The starting design is a 94-residue minibinder directed at an electron transfer flavoprotein alpha/beta-subunit N-terminal domain-containing protein from an unclassified Devosia. It sits on the target using its first two helices, a loop and its first strand. All the structures and binding effects described here are computed, and none has been measured.

The target sequence, which may be one domain of the protein: MFELAAAKLVWDLDEVKTFDLRAQAVETALSAVEPGARLILALGEGSDSQKLASLLTANGFGRSILTLIENLGQGDEQLRSQMAEFFMLADVGRNAICAVSVVAVPQGAPTSNTTPGPWG

The starting binder: SSFKAYMKSGKKHIKRVIKRAKRVIKRVKKIAKKKGLSKKQFDKLLVKRLLKLLIDNNMFFTSRRSKKGVLITLFGSGVSFFIAGGKVKTINHN

In silico complex, binder last:
Amino acid sequence: MFELAAAKLVWDLDEVKTFDLRAQAVETALSAVEPGARLILALGEGSDSQKLASLLTANGFGRSILTLIENLGQGDEQLRSQMAEFFMLADVGRNAICAVSVVAVPQGAPTSNTTPGPWG
Amino acid sequence: SSFKAYMKSGKKHIKRVIKRAKRVIKRVKKIAKKKGLSKKQFDKLLVKRLLKLLIDNNMFFTSRRSKKGVLITLFGSGVSFFIAGGKVKTINHN
């Protein structure tokens, strides 16, 4: 499961933190969240991806990119990516995989939407 | 601070990634010719390389596999790549 997901993303599994959200609370993933971190999470509930996006946003990582992988390796495989701050995917299956590229939002002065996004 | 406003601010980055995607397509075509890749091998390699590019550059996208092929759509650009039968079609949704 994690091996196939890492291969799809072309990520080195040895450099990725993995979480099985059927066995762990979503909040446990926060311990691995730092700028540049890569996480792969097996979702236990359809709402897990939204919970994760909300936690990332609340903790200063709203610019992180979540990639939802559904039907991995099957003929109807689908990937969908969105920023945590604007996460709107409501129809995520409970057995989907969520990959995260962690990006910190700069702290300090009041935000103006002129700060660098995940794209620079 | 709408999603549309945020995507507009990244327009130069999106254009750069699309240019890189076109170079990836050219590179995979050269590899396929040199190594004699089948149509299925070409499609698989190209999808892999395009997804790697998009993920590494923090792009917002969808990738949908079906019996007809793989459709990769980049948000904020109106550009899609349809990959099937050893070919790739660039679709502009302006």

The binder's first strand lies edge to edge with a stretch of the target, pairing through backbone hydrogen bonds: Phe61 with target Ser81, Ser63 with target Leu79, and Arg65 with target Glu77. In the loop leading into this strand, Asn58 and Phe60 rest against target Ile65. From the second helix, Lys48 and Lys52 lie on target Val10, Ile55 meets target Leu9 and Trp11, and Asp56 forms a salt bridge with target Arg38. The first helix touches target Met83 and Phe86, and gathers around Trp119 near the target's C-terminus.

Each step makes a swap in the incumbent, meaning the best design so far, and is judged against it.

The first step, F60L, is expected to enhance affinity greatly. The binder's Phe60 reaches target Ile65, Gln82, Met83 and Trp119. Leucine keeps Ile65 and Gln82, adds Ser81 and gives up the other two. Next door, binder Phe61 gains contact with target Leu79, while Met7, His13 and Ile14 of the first helix all let go of target Trp119. A plausible reading is that the smaller, still hydrophobic side chain lets the loop and strand settle more snugly, and that this matters more than holding the target's tail. Leu60 is carried forward in the new incumbent.

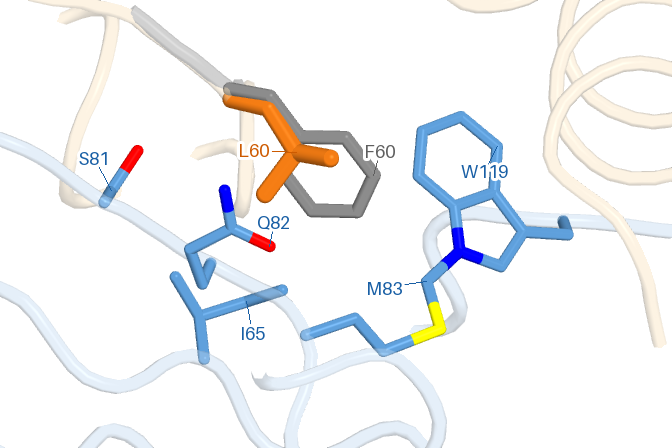
F60L, with the old side chain in gray, the new one in orange, and target Ile65, Ser81, Gln82, Met83 and Trp119 in blue. Only one of the repeated predictions is pictured each time, with dashes for its possible hydrogen bonds; the text goes by what most predictions agree on, which may be fewer bonds.

With N58F, predicted affinity stays about the same. Asn58, in the same binder loop, lies against target Ile65 and Pro118. Phenylalanine keeps both and extends to Ser101 and Val103. An aromatic ring is a reasonable partner for this largely nonpolar patch, but covering more surface does not automatically make a better design. The incumbent keeps Asn58.

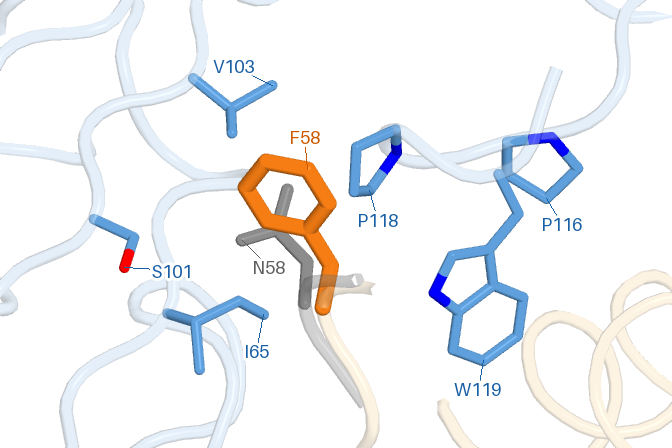
N58F beside target Ile65, Ser101, Val103, Pro116, Pro118 and Trp119.

N57H is likewise expected to leave affinity unchanged. At this position in the binder's second helix, neither asparagine nor histidine holds a steady contact with the target. Elsewhere, binder Tyr6 meets target Arg63, Met7 returns to target Trp119, and Arg64 hydrogen bonds to target Gln78. These indirect additions bring no net benefit, and the swap is dropped.

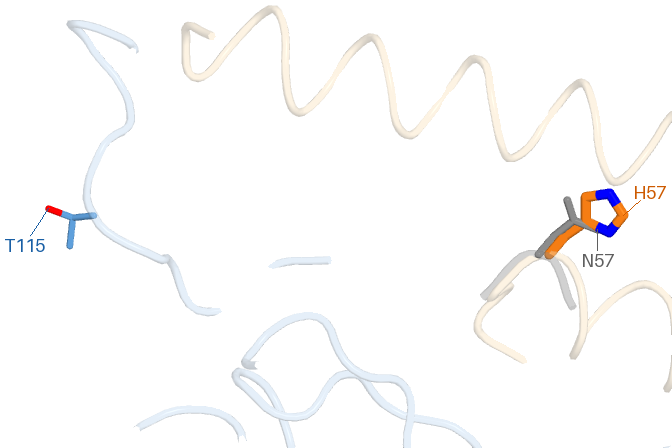
N57H, shown with target Thr115.

Next comes N58Y, with no expected change in affinity. Like phenylalanine, tyrosine adds target Ser101 and Val103 to the Ile65 and Pro118 that asparagine already touches. There is also a backbone hydrogen bond to target Trp119, and binder Ser2 comes against target Phe86. The two aromatic swaps together suggest that position 58 has room for a ring but little to gain from one. Asn58 stays.

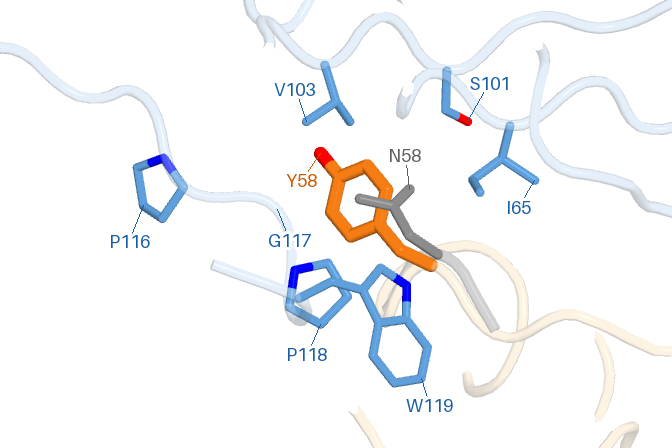
N58Y among target Ile65, Ser101, Val103 and the stretch from Pro116 to Trp119.

K52D is expected to reduce affinity sharply. In the incumbent, Lys52 of the second helix lies on target Val10, a contact that lysine can make with the hydrocarbon part of its long side chain. The aspartate variant yields no reliable bound arrangement, so there are no new contacts to inspect. Aspartate is shorter, opposite in charge and less at home in a helix, and this step cannot separate those effects. Lys52 is retained.

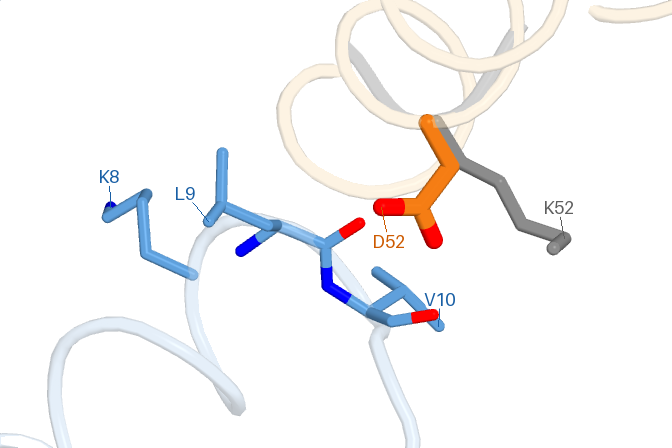
K52D laid onto the incumbent's pose, with target Lys8, Leu9 and Val10.

For R65V, the prediction is essentially unchanged affinity. The binder's Arg65 rests on target Gly75 and Glu77 and pairs with the Glu77 backbone, but it also brings a positive charge close to target Lys8. Valine, which suits strands well, removes that like-charge encounter and keeps the rest. The repulsion therefore seems to cost little, or its removal is offset by something else. The incumbent stands.

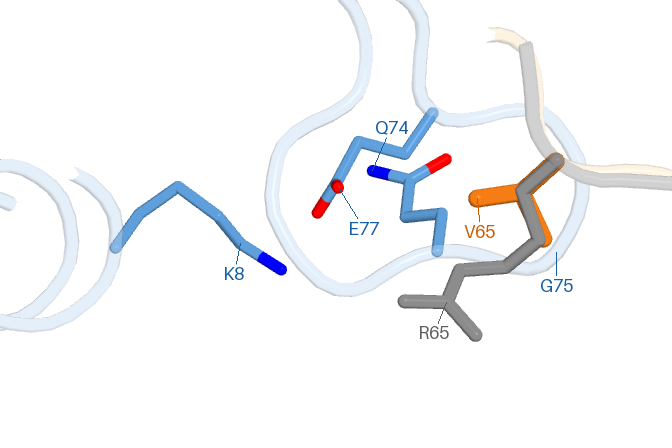
R65V near target Lys8, Gln74, Gly75 and Glu77.

The swap R16L is expected neither to enhance nor to reduce affinity. Position 16, in the binder's first helix, has no lasting contact with the target as arginine or as leucine, so the new hydrophobic side chain has no partner there to bury itself against. The hydrogen bond from binder Arg64 to target Gln78 appears again, and again without benefit. Arg16 remains.

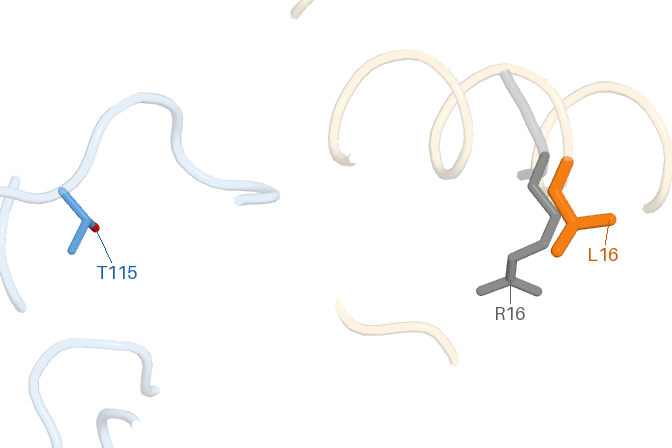
R16L, shown with target Thr115.

M59P is expected to reduce affinity. The incumbent's Met59, in the loop before the strand, only grazes target Ser81. With proline, the backbone at this position hydrogen bonds to Ser81, but the neighboring Leu60 loses its contacts with target Ile65 and Ser81. Proline's ring restricts the backbone, and it probably bends the loop in a way that pulls Leu60 out of place. A swap can gain a bond locally and still cost more next door. The incumbent keeps Met59.

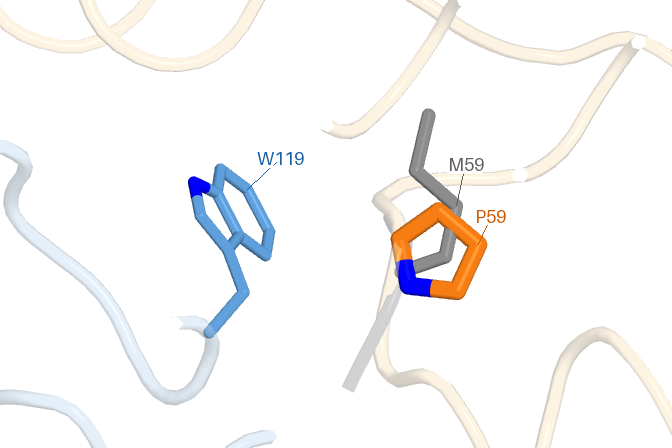
M59P, shown with target Trp119.

With S63D, a large reduction in affinity is expected. The binder's Ser63 sits in the middle of the paired strand, where it both hydrogen bonds to the backbone of target Leu79 and touches that residue. With aspartate, no convincing complex emerges. The likely difficulty is that a charged group is costly to strip of water beside a leucine, and aspartate is also a poor strand former. Even where the hydrogen bonds belong to the backbone, the side chain can matter a great deal. Ser63 stays.

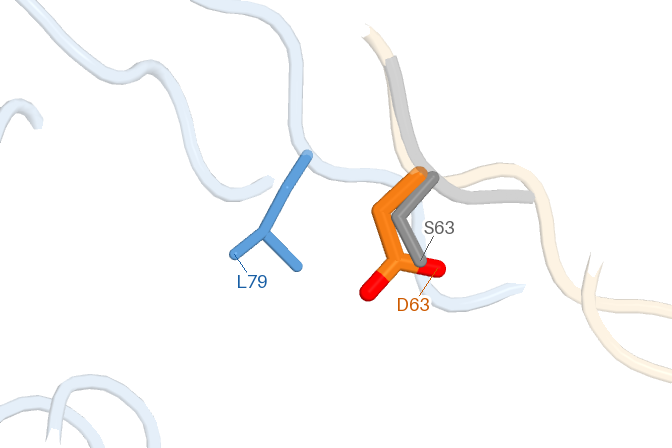
S63D beside target Leu79.

K48R leaves the expected affinity where it was. Lys48, a turn away from Lys52 on the binder's second helix, rests on target Val10, and arginine does the same. Both offer a long hydrocarbon stem ending in a positive charge, so they appear interchangeable here. With nothing gained, Lys48 is kept.

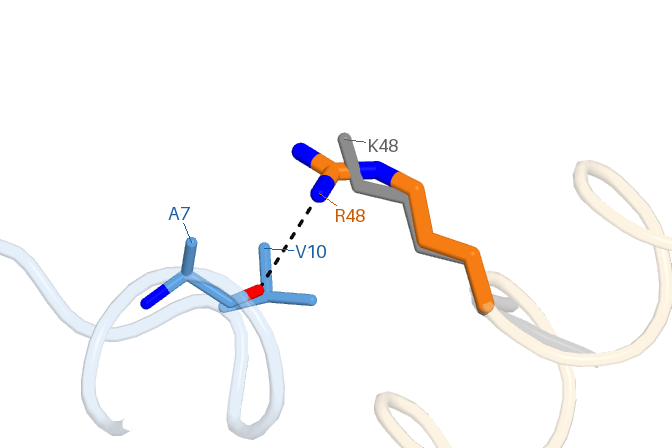
K48R next to target Ala7 and Val10.

R64S is also predicted to have no real effect on affinity. Although position 64 belongs to the binder's paired strand, arginine and serine alike only brush target Glu77 and Gln78. Binder Tyr6 loses its contact with target Trp119, at no apparent cost. Neighboring side chains on a strand point to opposite faces, which may be why position 64 accepts a drastic change when position 63 does not. The incumbent is unchanged.

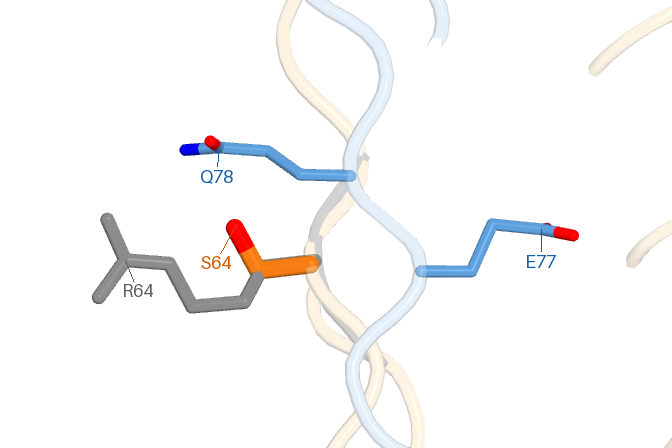
R64S alongside target Glu77 and Gln78.

At the start of the binder's first helix, S2W is expected to make little difference to affinity. Ser2 scarcely reaches target Phe86, whereas tryptophan lies properly against it. Aromatic rings often pair well, but binder Phe3 and Tyr6 already touch Phe86, and another ring at the end of the chain may have little left to add. Ser2 stays.

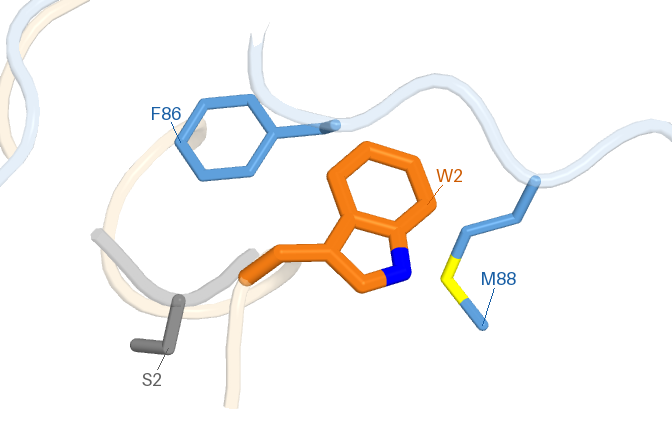
S2W near target Phe86 and Met88.

G10N is expected to enhance affinity. Gly10, in the binder's first helix, makes only glancing contact with target Trp119, and asparagine has no steady target contact at all. The changes lie elsewhere: binder Tyr6 leaves target Trp119 and gains Arg63, the backbone of Met59 hydrogen bonds to target Ser81, and Leu60 loses its touch on Ser81. These shifts do not clearly explain the result. Glycine is very flexible, so replacing it may steady the helix, or the added side chain may nudge the target's tail aside. Asn10 joins Leu60 in the new incumbent.

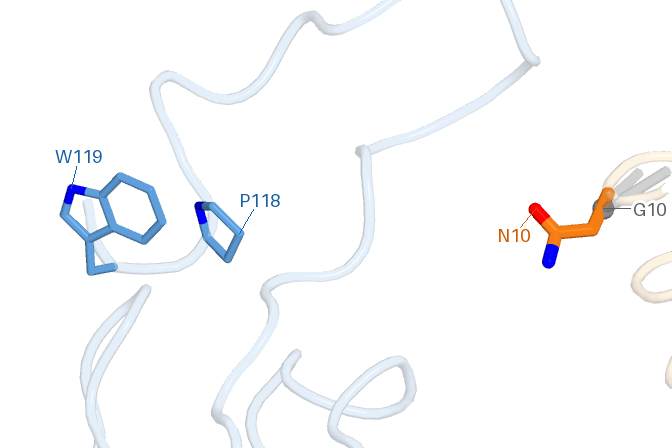
G10N, shown with target Pro118 and Trp119.

F61M is expected to reduce affinity greatly. On the binder's strand, Phe61 covers target Leu79 and Ser81 while hydrogen bonding to Ser81. Methionine keeps the backbone pairing but loses the packing, and the whole binder shifts. Its Ile55 comes off target Leu9 and Trp11, the salt bridge from Asp56 to target Arg38 breaks, and Lys52 ends up near that arginine's like charge. New contacts from binder Phe3 to target Gln82 and from Leu60 to Ser81 do not compensate. The flat, rigid ring appears to set the binder's position in a way that a flexible hydrophobic chain cannot. Phe61 is retained.

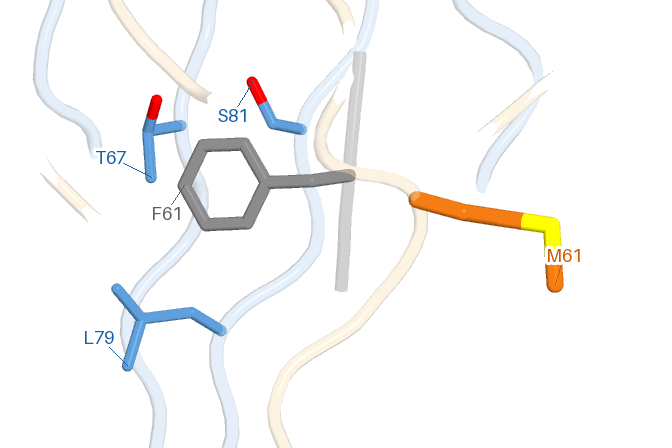
F61M among target Thr67, Leu79 and Ser81.

For K52L, affinity is expected to fall. Leucine lies on target Val10 just as the binder's Lys52 does, so the contacts do not account for the loss. Leucine is comfortable in a helix and is a natural partner for valine, yet it falls short, though by less than aspartate. Both replacements are shorter than lysine and lack its positive charge, which suggests that reach, charge or both matter here. Lys52 stays.

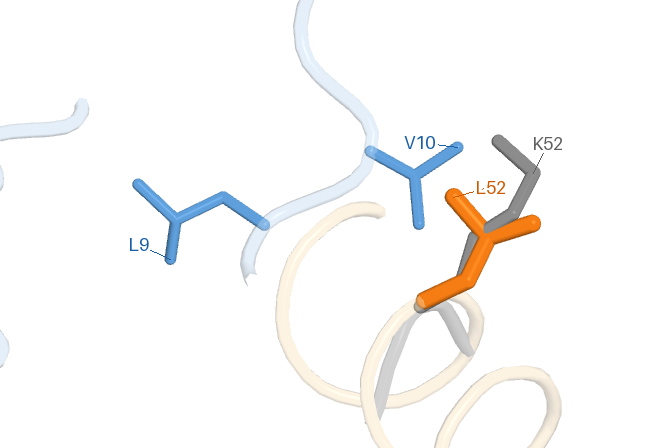
K52L beside target Leu9 and Val10.

F61R is expected to reduce affinity as well. Arginine preserves the backbone pairing with target Ser81 but not the ring's packing on Leu79 and Ser81, and the binder again moves. Ile55 leaves target Leu9 and Trp11, Tyr6 leaves target Arg63, and Lys52 approaches target Arg38. As with methionine, binder Phe3 picks up target Gln82 and Leu60 picks up Ser81. The penalty is smaller this time, perhaps because the Asp56 salt bridge survives. Two chemically different replacements disturb the pose in much the same way, which points to the ring itself as the important feature. The incumbent keeps Phe61.

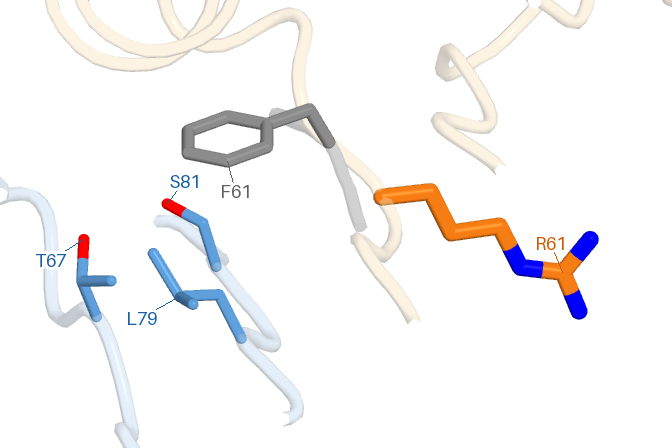
F61R among target Thr67, Leu79 and Ser81.

R65Q brings no appreciable change in expected affinity. Glutamine removes the binder's positive charge near target Lys8 while keeping the contacts with Gly75 and Glu77 and the backbone pairing with Glu77. Charged, nonpolar and neutral polar side chains now all perform alike at binder position 65, so its contribution probably comes mainly from the backbone. Arg65 remains.

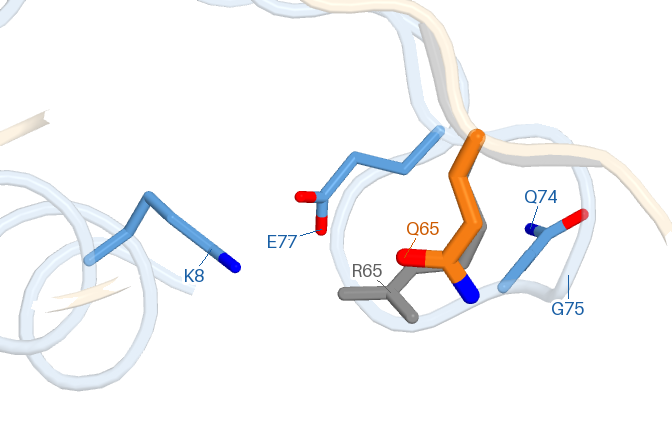
R65Q near target Lys8, Gln74, Gly75 and Glu77.

The best design overall is thus G10N + F60L, which is expected to have much higher affinity than the starting binder. Its modelled interface is a confident one, with Leu60 resting on target Ile65, Gln82 and Met83, and no steady contact with target Trp119.

Its sequence: SSFKAYMKSNKKHIKRVIKRAKRVIKRVKKIAKKKGLSKKQFDKLLVKRLLKLLIDNNMLFTSRRSKKGVLITLFGSGVSFFIAGGKVKTINHN

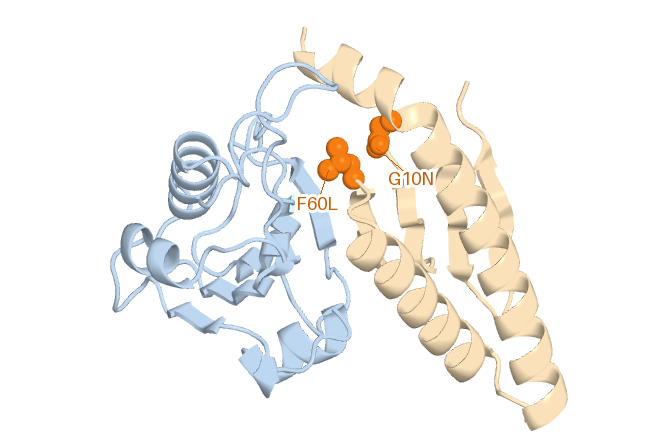
The whole final complex, with the target in pale blue, the binder in pale orange, and the side chains changed by G10N + F60L as orange spheres.

For this target, the predictions favor a binder whose strand pairs with the target backbone at Glu77, Leu79 and Ser81. That strand does best with a phenylalanine ring at binder position 61, covering target Leu79 and Ser81, and a small uncharged serine at 63. The preceding loop prefers leucine to phenylalanine at 60, against target Ile65. On the second helix, a long, positive lysine is favored at 52 and either lysine or arginine serves at 48, both over target Val10. Binder Ile55 on target Leu9 and Trp11, and Asp56 paired with target Arg38, complete that side, although neither is swapped directly. In the first helix, Phe3 and Tyr6 cover target Phe86, and asparagine is preferred to glycine at 10.

The predictions argue against aspartate at binder positions 52 and 63, leucine at 52, proline at 59, and trading the ring at 61 for a flexible chain. They show no reward for extra aromatic bulk at 2 or 58, for the swaps tried at 16, 57, 64 and 65, or for holding on to target Trp119.